# An antibody Fv against an HD domain-containing protein

The target was an HD domain-containing protein from Paenibacillus.

Target sequence: MGIHTYFQSLTDLERIIRCPGKFRQLREGKDDSVEGKILEVADKLDQIYEAFTELQLGNTEKEFVVMYRNALIKIKGIKLHCVDYFLQHILPDIVNEGSRSPIDIEKITNEALAS

Starting Fv, with heavy (H:) and light (L:) chains each numbered sequentially: VH: QVQLVQSGAEVKKPGSSVKVSCKASGYTLKYYALHWVRQAPGQGLEWIGYIYALIDREEYNQKFKDKATITADESTNTAYMELSSLRSEDTAVYYCARVKGALAYWGQGTLVTVSS VL: DIQMTQSPSTLSASVGDRVTITCSASSSVFNVHWYQQKPGKAPKLLIYTTSKLYSGVPARFSGSGSGTEFTLTISSLQPDDFATYYCHQVFYYPTTFGQGTKVEVK

The two are predicted to dock like this:
């Protein structure tokens, strides 16, 4: 079971889709509101998923390593319960799957989380 | 190889404090969240809180926010939980446990007995 | 707070029986984890993410469910399986355990 399937079932993704704010507020994503932070989380989770998929397939292009790393750095700074859930209960499974990749995803992950 | 070894049983008087240690071996403690869970005699499991030192995150069950303080020492690979203002209802076995998806690795437990 | 209610609280069974334990959440949760505990010992992870068998756990253990209703099943009870079982939700804080189900010798 991959990260994509798990994210699609998360209540937090449903909350993001159903944000009560106007479209302009959602599109800007700049404010410190819970809704704005949830949108940023969804965006970063999408980036992690895309980059992880490429890295797991053995794509060594530095843009995917950078995308993966930067998305992790960004998401760890967001103080929301859905991020805590991801970091504790989803990310370890992602890293374990990545242990079969020719790229050391565990090392990249730990370095990103440590920055 | 992953092992969590906790400090020994404590007998304390009401009003005092206790600090329970949880030494990790077989992994670097800061890379995974470490939780504390308690179990009063004959009772079920109750979550206290966690620390995830790598990312400077922690959360407490609101019930224990003014009771428990969770810390970690990277240099000794050891987590600590301090319980303050002890009362008889704080008598329990206290466990540390490491997350790997779920609470996969548990310490052996530390019995804290609070009696006059 | 999410209340996790296990049923039954105590279950008497014989070796070879099929055992089913239910865990009901007061609001929808994504997953539960299941733990086994024997007297004087720390809990032991059995099933994580509702249905995934943890490493080293016998295949007679299985889990299922979604939303508010989850089950742990032991297909053919063995002597080593007499213990107390807990479900656990970790999506909402505080994370909460069920009150436990003791499986004992009939």
């Amino acid at each position: 079971m991959g990260i994509h399937t798990y994210f699609q079932s998360l209540t937090d993704l449903e909350r993001i889709i159903r944000c009560p704010g106007k479209f302009r507020q959602l599109r800007e994503g700049k404010d410190d509101s819970v809704e704005g932070k949830i949108l940023e989380v969804a965006d970063k989770l999408d980036q992690i998923y895309e980059a992880f998929t490429e890295l797991q397939l053995g794509n060594t292009e530095k843009e995917f390593v950078v995308m993966y790393r930067n998305a992790l750095i960004k998401i760890k700074g967001i103080k929301l319960h859905c991020v805590d859930y991801f970091l504790q209960h989803i990310l370890p499974d992602i890293v374990n799957e990545g242990s079969r990749s020719p790229i050391d995803i565990e090392k990249i992950t730990n370095e990103a989380l440590a920055s | 190889q992953v092992q969590l070894v906790q400090s020994g049983a404590e007998v304390k008087k009401p009003g005092s404090s206790v600090k329970v240690s949880c030494k990790a071996s077989g992994y670097t403690l800061k890379y995974y969240a470490l939780h504390w869970v308690r179990q009063a005699p004959g009772q079920g499991l109750e979550w206290i809180g966690y620390i995830y030192a790598l990312i400077d995150r922690e959360e407490y069950n609101q019930k224990f926010k003014d009771k428990a303080t969770i810390t970690a020492d990277e240099s000794t690979n050891t987590a600590y939980m301090e319980l303050s203002s002890l009362r008889s209802e704080d008598t329990a076995v206290y466990y540390c446990a490491r997350v790997k998806g779920a609470l996969a690795y548990w310490g052996q437990g530390t019995l804290v007995t609070v009696s006059s | 707070d999410i209340q996790m209610t296990q049923s039954p609280s105590t279950l008497s069974a014989s070796v070879g029986d099929r055992v089913t334990i239910t865990c009901s959440a007061s609001s929808s949760v994504f997953n539960v984890h299941w733990y086994q505990q024997k007297p004087g010992k720390a809990p032991k992870l059995l099933i994580y993410t509702t249905s995934k068998l943890y490493s080293g756990v016998p295949a007679r253990f299985s889990g299922s469910g979604s939303g508010t209703e989850f089950t742990l099943t032991i297909s053919s009870l063995q002597p080593d399986d007499f213990a107390t079982y807990y479900c656990h939700q970790v999506f909402y804080y505080p994370t909460t355990f069920g009150q436990g189900t003791k499986v004992e010798v009939k």

All structures and binding effects described here came from computer modelling, and none was measured.

## The heavy chain at the target's D84–Q88 helix

The first mutant combined H:Y31D and H:Y50E. H:Y31 had rested against target N110, while H:Y50 had hydrogen-bonded to target D84 and Q88 and lain against Q88. Relative to the starting design, the predicted effect was strongly negative. No reliable binding pose emerged. A glutamate beside D84 would bring two negative charges together, a plausible cause, although the aspartate may also have contributed.

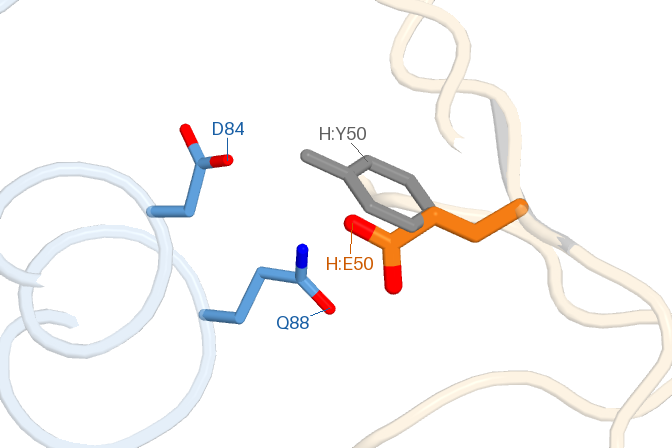
H:Y50E is shown near target D84 and Q88, with the mutant laid onto the earlier pose, the old side chain in gray, the new one in orange and target residues in blue. These views use one predicted model apiece and draw its polar contacts as dashes; the text follows the consensus of the predictions, so the two can differ.

H:Y52V replaced a CDR-H2 tyrosine that leaned on target L87. This too had a large negative predicted effect, and the Fv could not be placed with confidence. Valine is hydrophobic but short, and probably could not cover the leucine as the ring had.

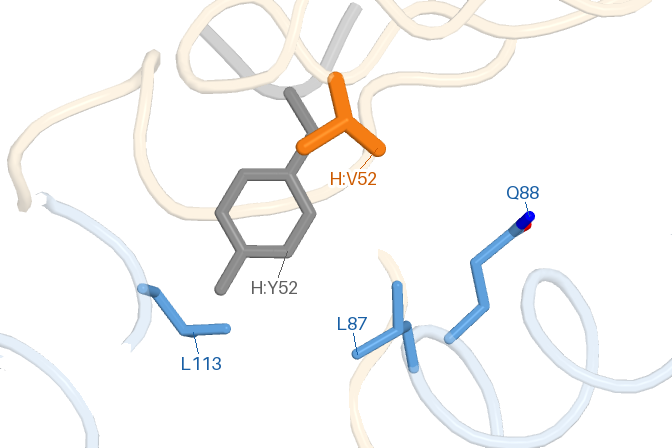
H:Y52V is shown with target L87, Q88 and L113.

H:R57K changed a well-connected CDR-H2 residue. The arginine formed a salt bridge with target D84, hydrogen-bonded to the backbone of K76 and I78, and lay along V83, D84 and L87, near the like charge of K79. The predicted effect was negative, and the pose became uncertain. Lysine keeps the charge, so the loss suggests a need for arginine's broad guanidinium group, which can donate hydrogen bonds in several directions at once.

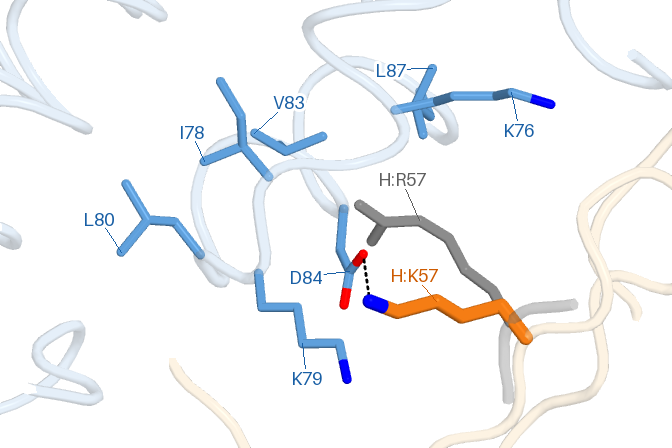
H:R57K is shown with target K76, I78, K79, L80, V83, D84 and L87.

H:A33L enlarged a CDR-H1 alanine that sat against target Q88. The prediction turned sharply negative, with no dependable pose. Because H:H35, H:Y50 and L:Y93 all hydrogen-bonded to that glutamine, there was probably little room around it for a leucine.

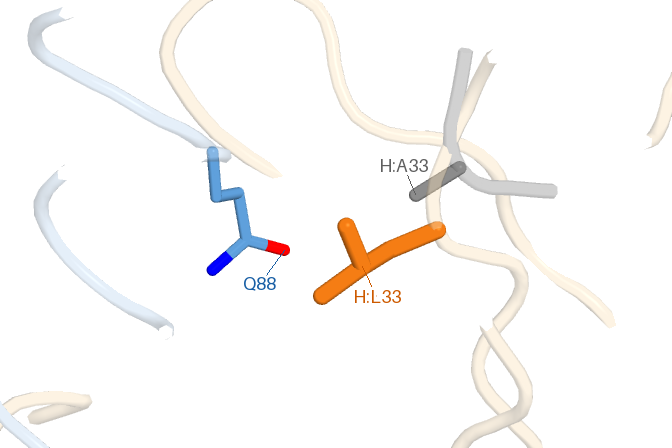
H:A33L is shown beside target Q88.

H:R57D reversed the charge of the arginine that linked target D84 to the backbone of K76 and I78. Its predicted effect was negative, and the complex again lacked a trustworthy pose. Aspartate might have suited nearby K79, but it would be expected to repel D84 and could not donate the backbone hydrogen bonds.

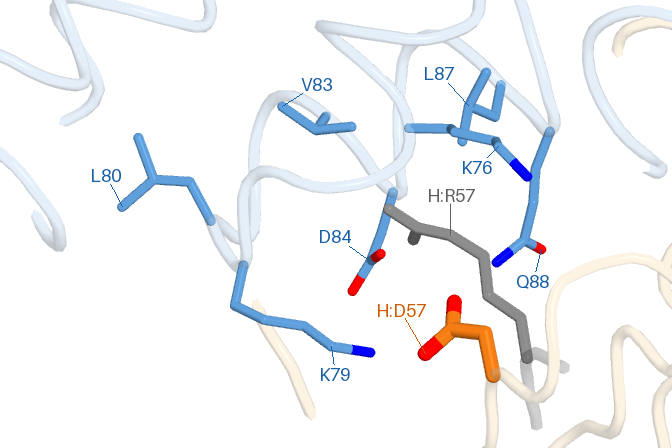
H:R57D is shown with target K76, K79, L80, V83, D84, L87 and Q88.

H:Y50R put a positive charge in place of the tyrosine bonded to target D84 and Q88. A strongly negative effect was predicted, and no clear pose was found. Although arginine could in principle pair with D84, the site seemed to need a rigid ring holding a hydroxyl in position more than it needed a charge.

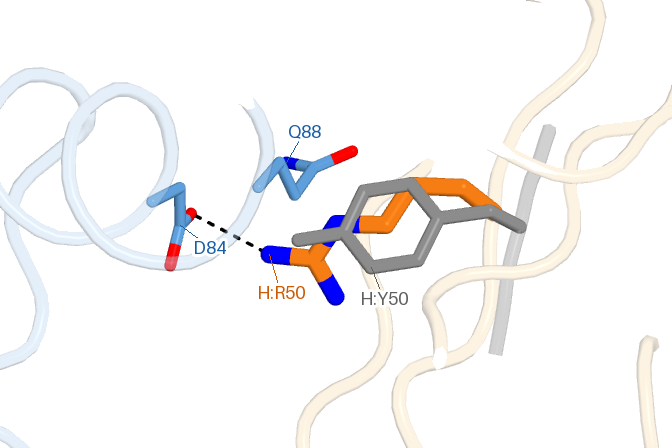
H:Y50R is shown with target D84 and Q88.

H:Y52N came together with L:Y92L. The heavy-chain tyrosine had covered target L87, while the CDR-L3 tyrosine had only grazed target H81. For the pair, the predicted effect was heavily negative, and the binding mode was unresolved. Losing the ring at H:52 could account for this, as with valine, but the light-chain mutation could not be cleared. The starting design remained the running best.

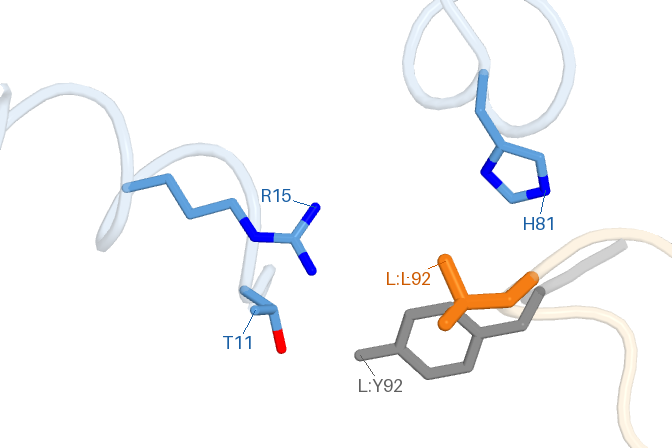
L:Y92L is shown near target T11, R15 and H81, with the mutant laid onto the earlier pose.

## The CDR1 and CDR2 loops

The next mutant paired H:Y31N with L:N31P. H:Y31 had lain against target N110, and L:N31 had just brushed target Y85. The predicted effect was positive, and both mutations entered the running best. H:N31 kept only a faint contact with N110, whereas L:P31 settled against Y85. The pose also shifted. H:Y32 reached target P92, L:F91 reached C19, and H:R57 moved away from K79, while H:V99 lost contact with Q88 and L:V90 with H89. Proline may have offered Y85 a nonpolar surface and stiffened CDR-L1, but neither mutation was tried alone, so the credit could not be divided.

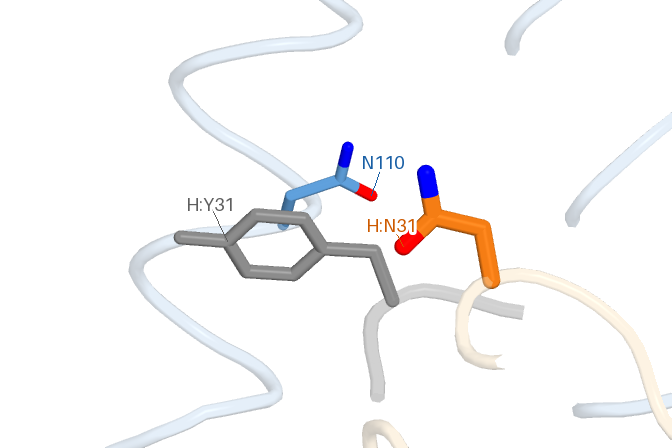
H:Y31N is shown beside target N110.

H:I55V trimmed a methyl group from a CDR-H2 residue that touched target K76, L87 and L113. This gave a positive predicted effect and was carried forward. Valine kept the same partners, while H:R57 came against L87, and back near K79, and L:F91 reached target K22. The smaller side chain may have let the loop seat more comfortably, though the contacts offered no firm explanation.

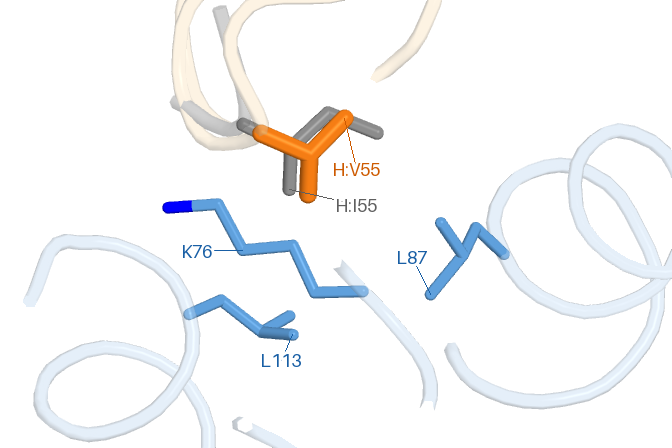
H:I55V is shown with target K76, L87 and L113.

H:Y50R was then combined with L:K52L. In the running best, H:Y50 still bonded to target D84 and Q88, and L:K52, in CDR-L2, formed a salt bridge with target D12 and touched Q8. The result was a large negative predicted effect, without a credible pose. H:Y50R had done as much by itself earlier, so this mutant said little about the leucine.

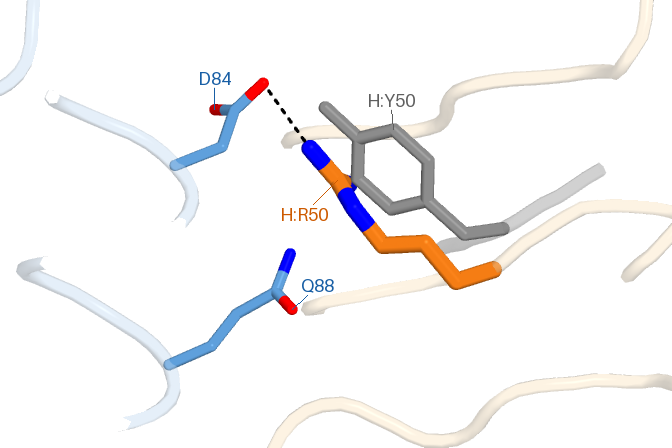
H:Y50R is shown with target D84 and Q88.

L:K52D changed only the lysine that met target D12 and Q8. Here the predicted effect was negative. The aspartate had neither contact and made only a glancing one with target M1. Elsewhere, L:F91 lost K22 and L:Y92 lost Q25. Replacing a salt bridge with a like charge probably pushed this edge of the light chain away from D12.

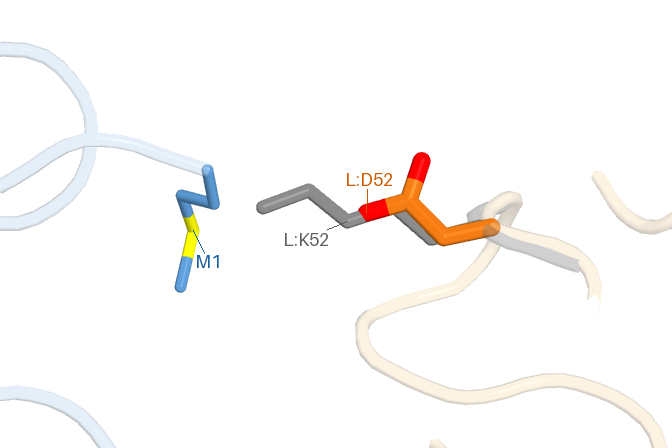
L:K52D is shown with target M1, with the previous binder laid onto the new pose.

## Around target R15, K22 and L87

H:V99H and L:Y92E were made together. H:V99, in CDR-H3, had touched target H89. L:Y92 by now lay against target K22 and Q25 and hydrogen-bonded to the K22 backbone. Their joint predicted effect was strongly negative. The histidine contacted Q88 and H89 and bonded to the Q88 backbone, and L:V90 regained H89, but the glutamate merely skimmed target H81. H:Y52 lost a hydrogen bond it had acquired to the L87 backbone, H:V55 lost L87, and L:K52 lost Q8. The gains apparently did not offset these losses, which either mutation might have caused.

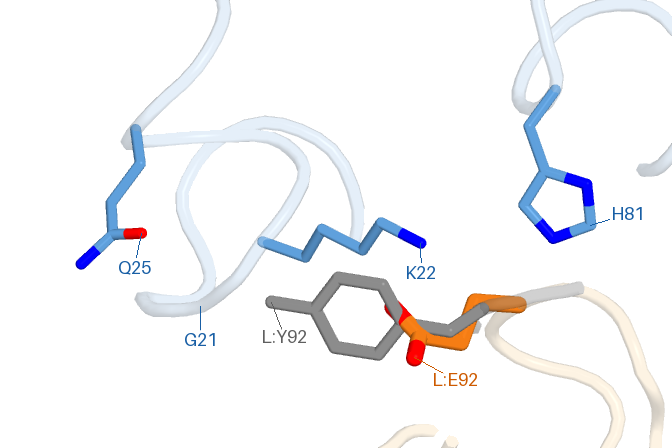
L:Y92E is shown with target G21, K22, Q25 and H81.

H:R57L placed a hydrophobic residue where arginine bridged target D84, bonded to the K76 and I78 backbone, and touched L87. The effect on predicted binding was severely negative, and no convincing pose remained. Leucine might suit L87 and would remove the like charge near K79, but it can make none of those polar contacts. With lysine and aspartate, it pointed to a specific need for arginine.

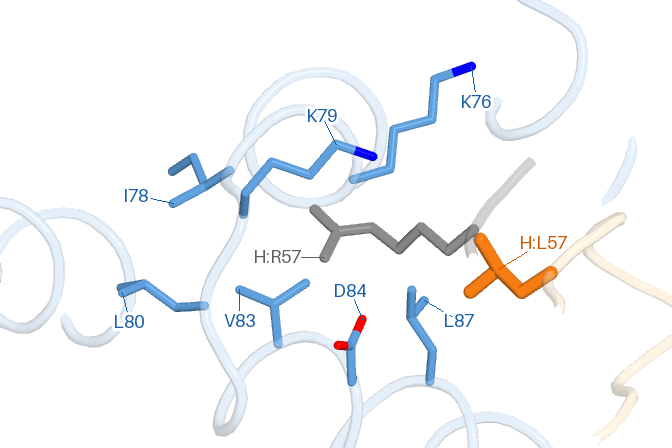
H:R57L is shown with target K76, I78, K79, L80, V83, D84 and L87.

Another mutant joined L:F30D to L:Y92T. L:F30, in CDR-L1, had spread across target D12, R15 and I16, and L:Y92 had engaged K22 and Q25. The predicted effect came out negative. The aspartate made a salt bridge with R15 but gave up D12 and I16, and the threonine only brushed H81. H:Y52's backbone bond and L:K52's contact with Q8 also disappeared. A new ion pair seemed a poor exchange for the aromatic surfaces, though the mutations' separate costs were unknown.

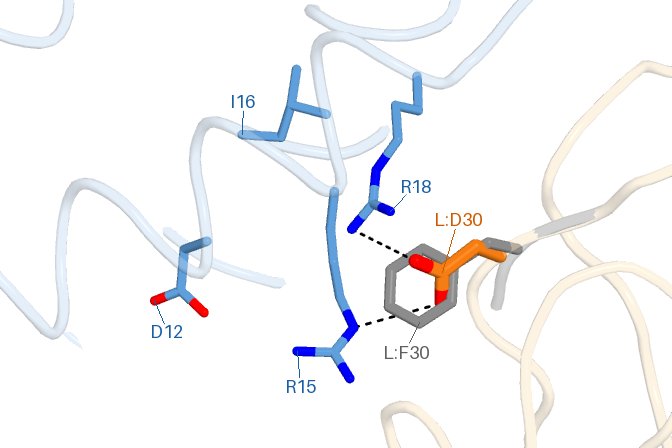
L:F30D is shown with target D12, R15, I16 and R18.

H:Y52K was tried alongside L:F30T. H:Y52 had lain against target L87 and Q88 and bonded to the L87 backbone, while L:F30 had covered D12, R15 and I16. Modelling gave a large negative effect and no settled pose. Each half of the Fv lost an aromatic contact, and both losses may have mattered.

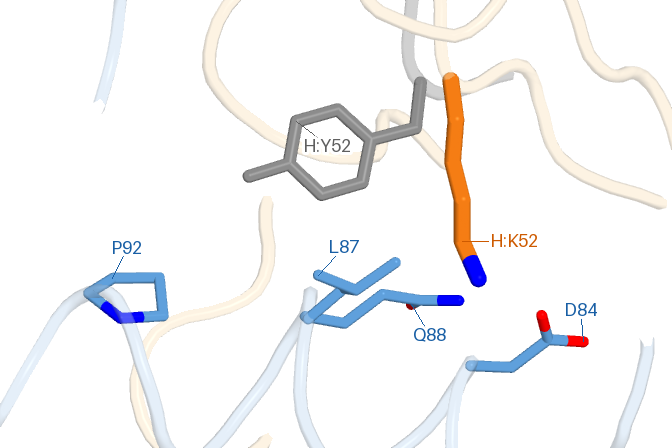
H:Y52K is shown with target D84, L87, Q88 and P92, with the mutant laid onto the earlier pose.

L:F30V changed only the phenylalanine over target D12, R15 and I16. A negative effect was predicted. Valine made slight contact with I16 and Y85. L:K52 traded D12 and Q8 for a hydrogen bond to target S9, and H:Y52 lost its backbone bond, although H:V99 regained Q88 and L:V90 regained H89. Hydrophobicity alone seemed insufficient, and the ring's reach may have helped hold the whole pose.

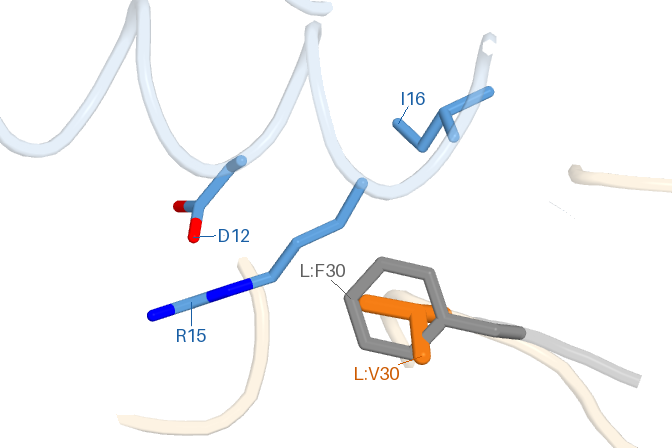
L:F30V is shown with target D12, R15 and I16.

## The CDR3 loops and their neighbors

L:V90P altered a CDR-L3 valine that rested on target Y85. The predicted effect was positive, making this mutant the running best. Proline kept the Y85 contact, while H:V55 lost L87 and L:F91 lost K22. The contacts did not explain the gain, but proline may have restrained the loop in a suitable shape.

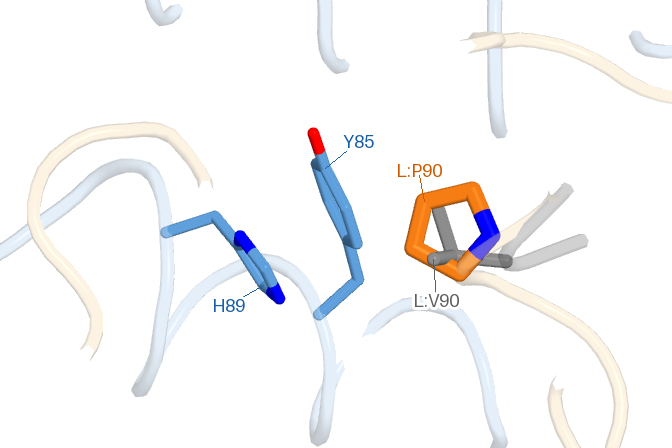
L:V90P is shown with target Y85 and H89.

H:Y52F was paired with H:V99T. The tyrosine had contacted target L87 and Q88 and bonded to the L87 backbone, and the valine had touched H89. Despite the conservative chemistry, the predicted effect was strongly negative. Phenylalanine still lay against L87 and Q88 but lacked the hydrogen bond. Threonine kept H89 and bonded to the Q88 backbone, as histidine had. The missing hydroxyl, a more polar residue at H:99, or both could have been responsible.

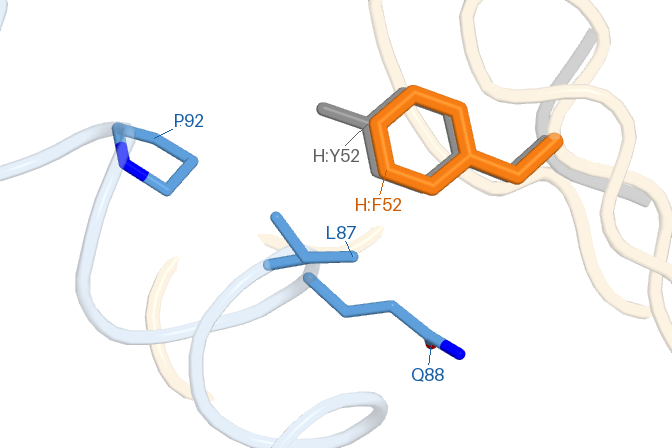
H:Y52F is shown with target L87, Q88 and P92.

## The interface as a whole

The best design carried H:Y31N, H:I55V, L:N31P and L:V90P. Its predicted binding was far better than that of the starting design, and its modelled interface was moderately confident.

Final sequence: VH: QVQLVQSGAEVKKPGSSVKVSCKASGYTLKNYALHWVRQAPGQGLEWIGYIYALVDREEYNQKFKDKATITADESTNTAYMELSSLRSEDTAVYYCARVKGALAYWGQGTLVTVSS VL: DIQMTQSPSTLSASVGDRVTITCSASSSVFPVHWYQQKPGKAPKLLIYTTSKLYSGVPARFSGSGSGTEFTLTISSLQPDDFATYYCHQPFYYPTTFGQGTKVEVK

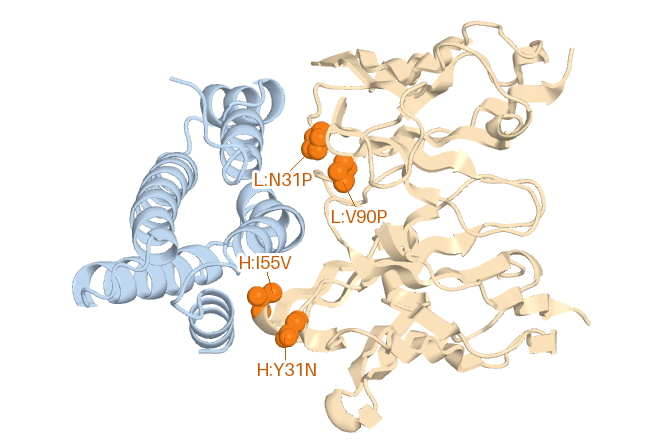
The final complex is shown with the target in pale blue, the binder in pale orange and the side chains that differ from the start as orange spheres.

The predictions favored a binder centered on the target helix carrying D84, Y85, L87, Q88 and H89. That meant tyrosine at H:50 to bond with D84 and Q88, tyrosine at H:52 to cover L87, a small residue at H:33 beside Q88, and arginine at H:57 to link D84 with the K76 and I78 backbone. H:H35 and L:Y93 also bonded to Q88 but were never varied.

Around this core, the predictions favored phenylalanine at L:30 against R15, lysine at L:52 opposite D12, and valine at H:55 against L113. Prolines at L:31 and L:90 both met Y85, though only the latter was tested alone. The changes to avoid were removing the contact aromatics, crowding Q88, replacing H:R57 even with lysine, and placing acids opposite D84 or D12. Mutations at H:V99 and L:Y92 appeared only in pairs with negative predicted effects, so the case for keeping those residues was weaker.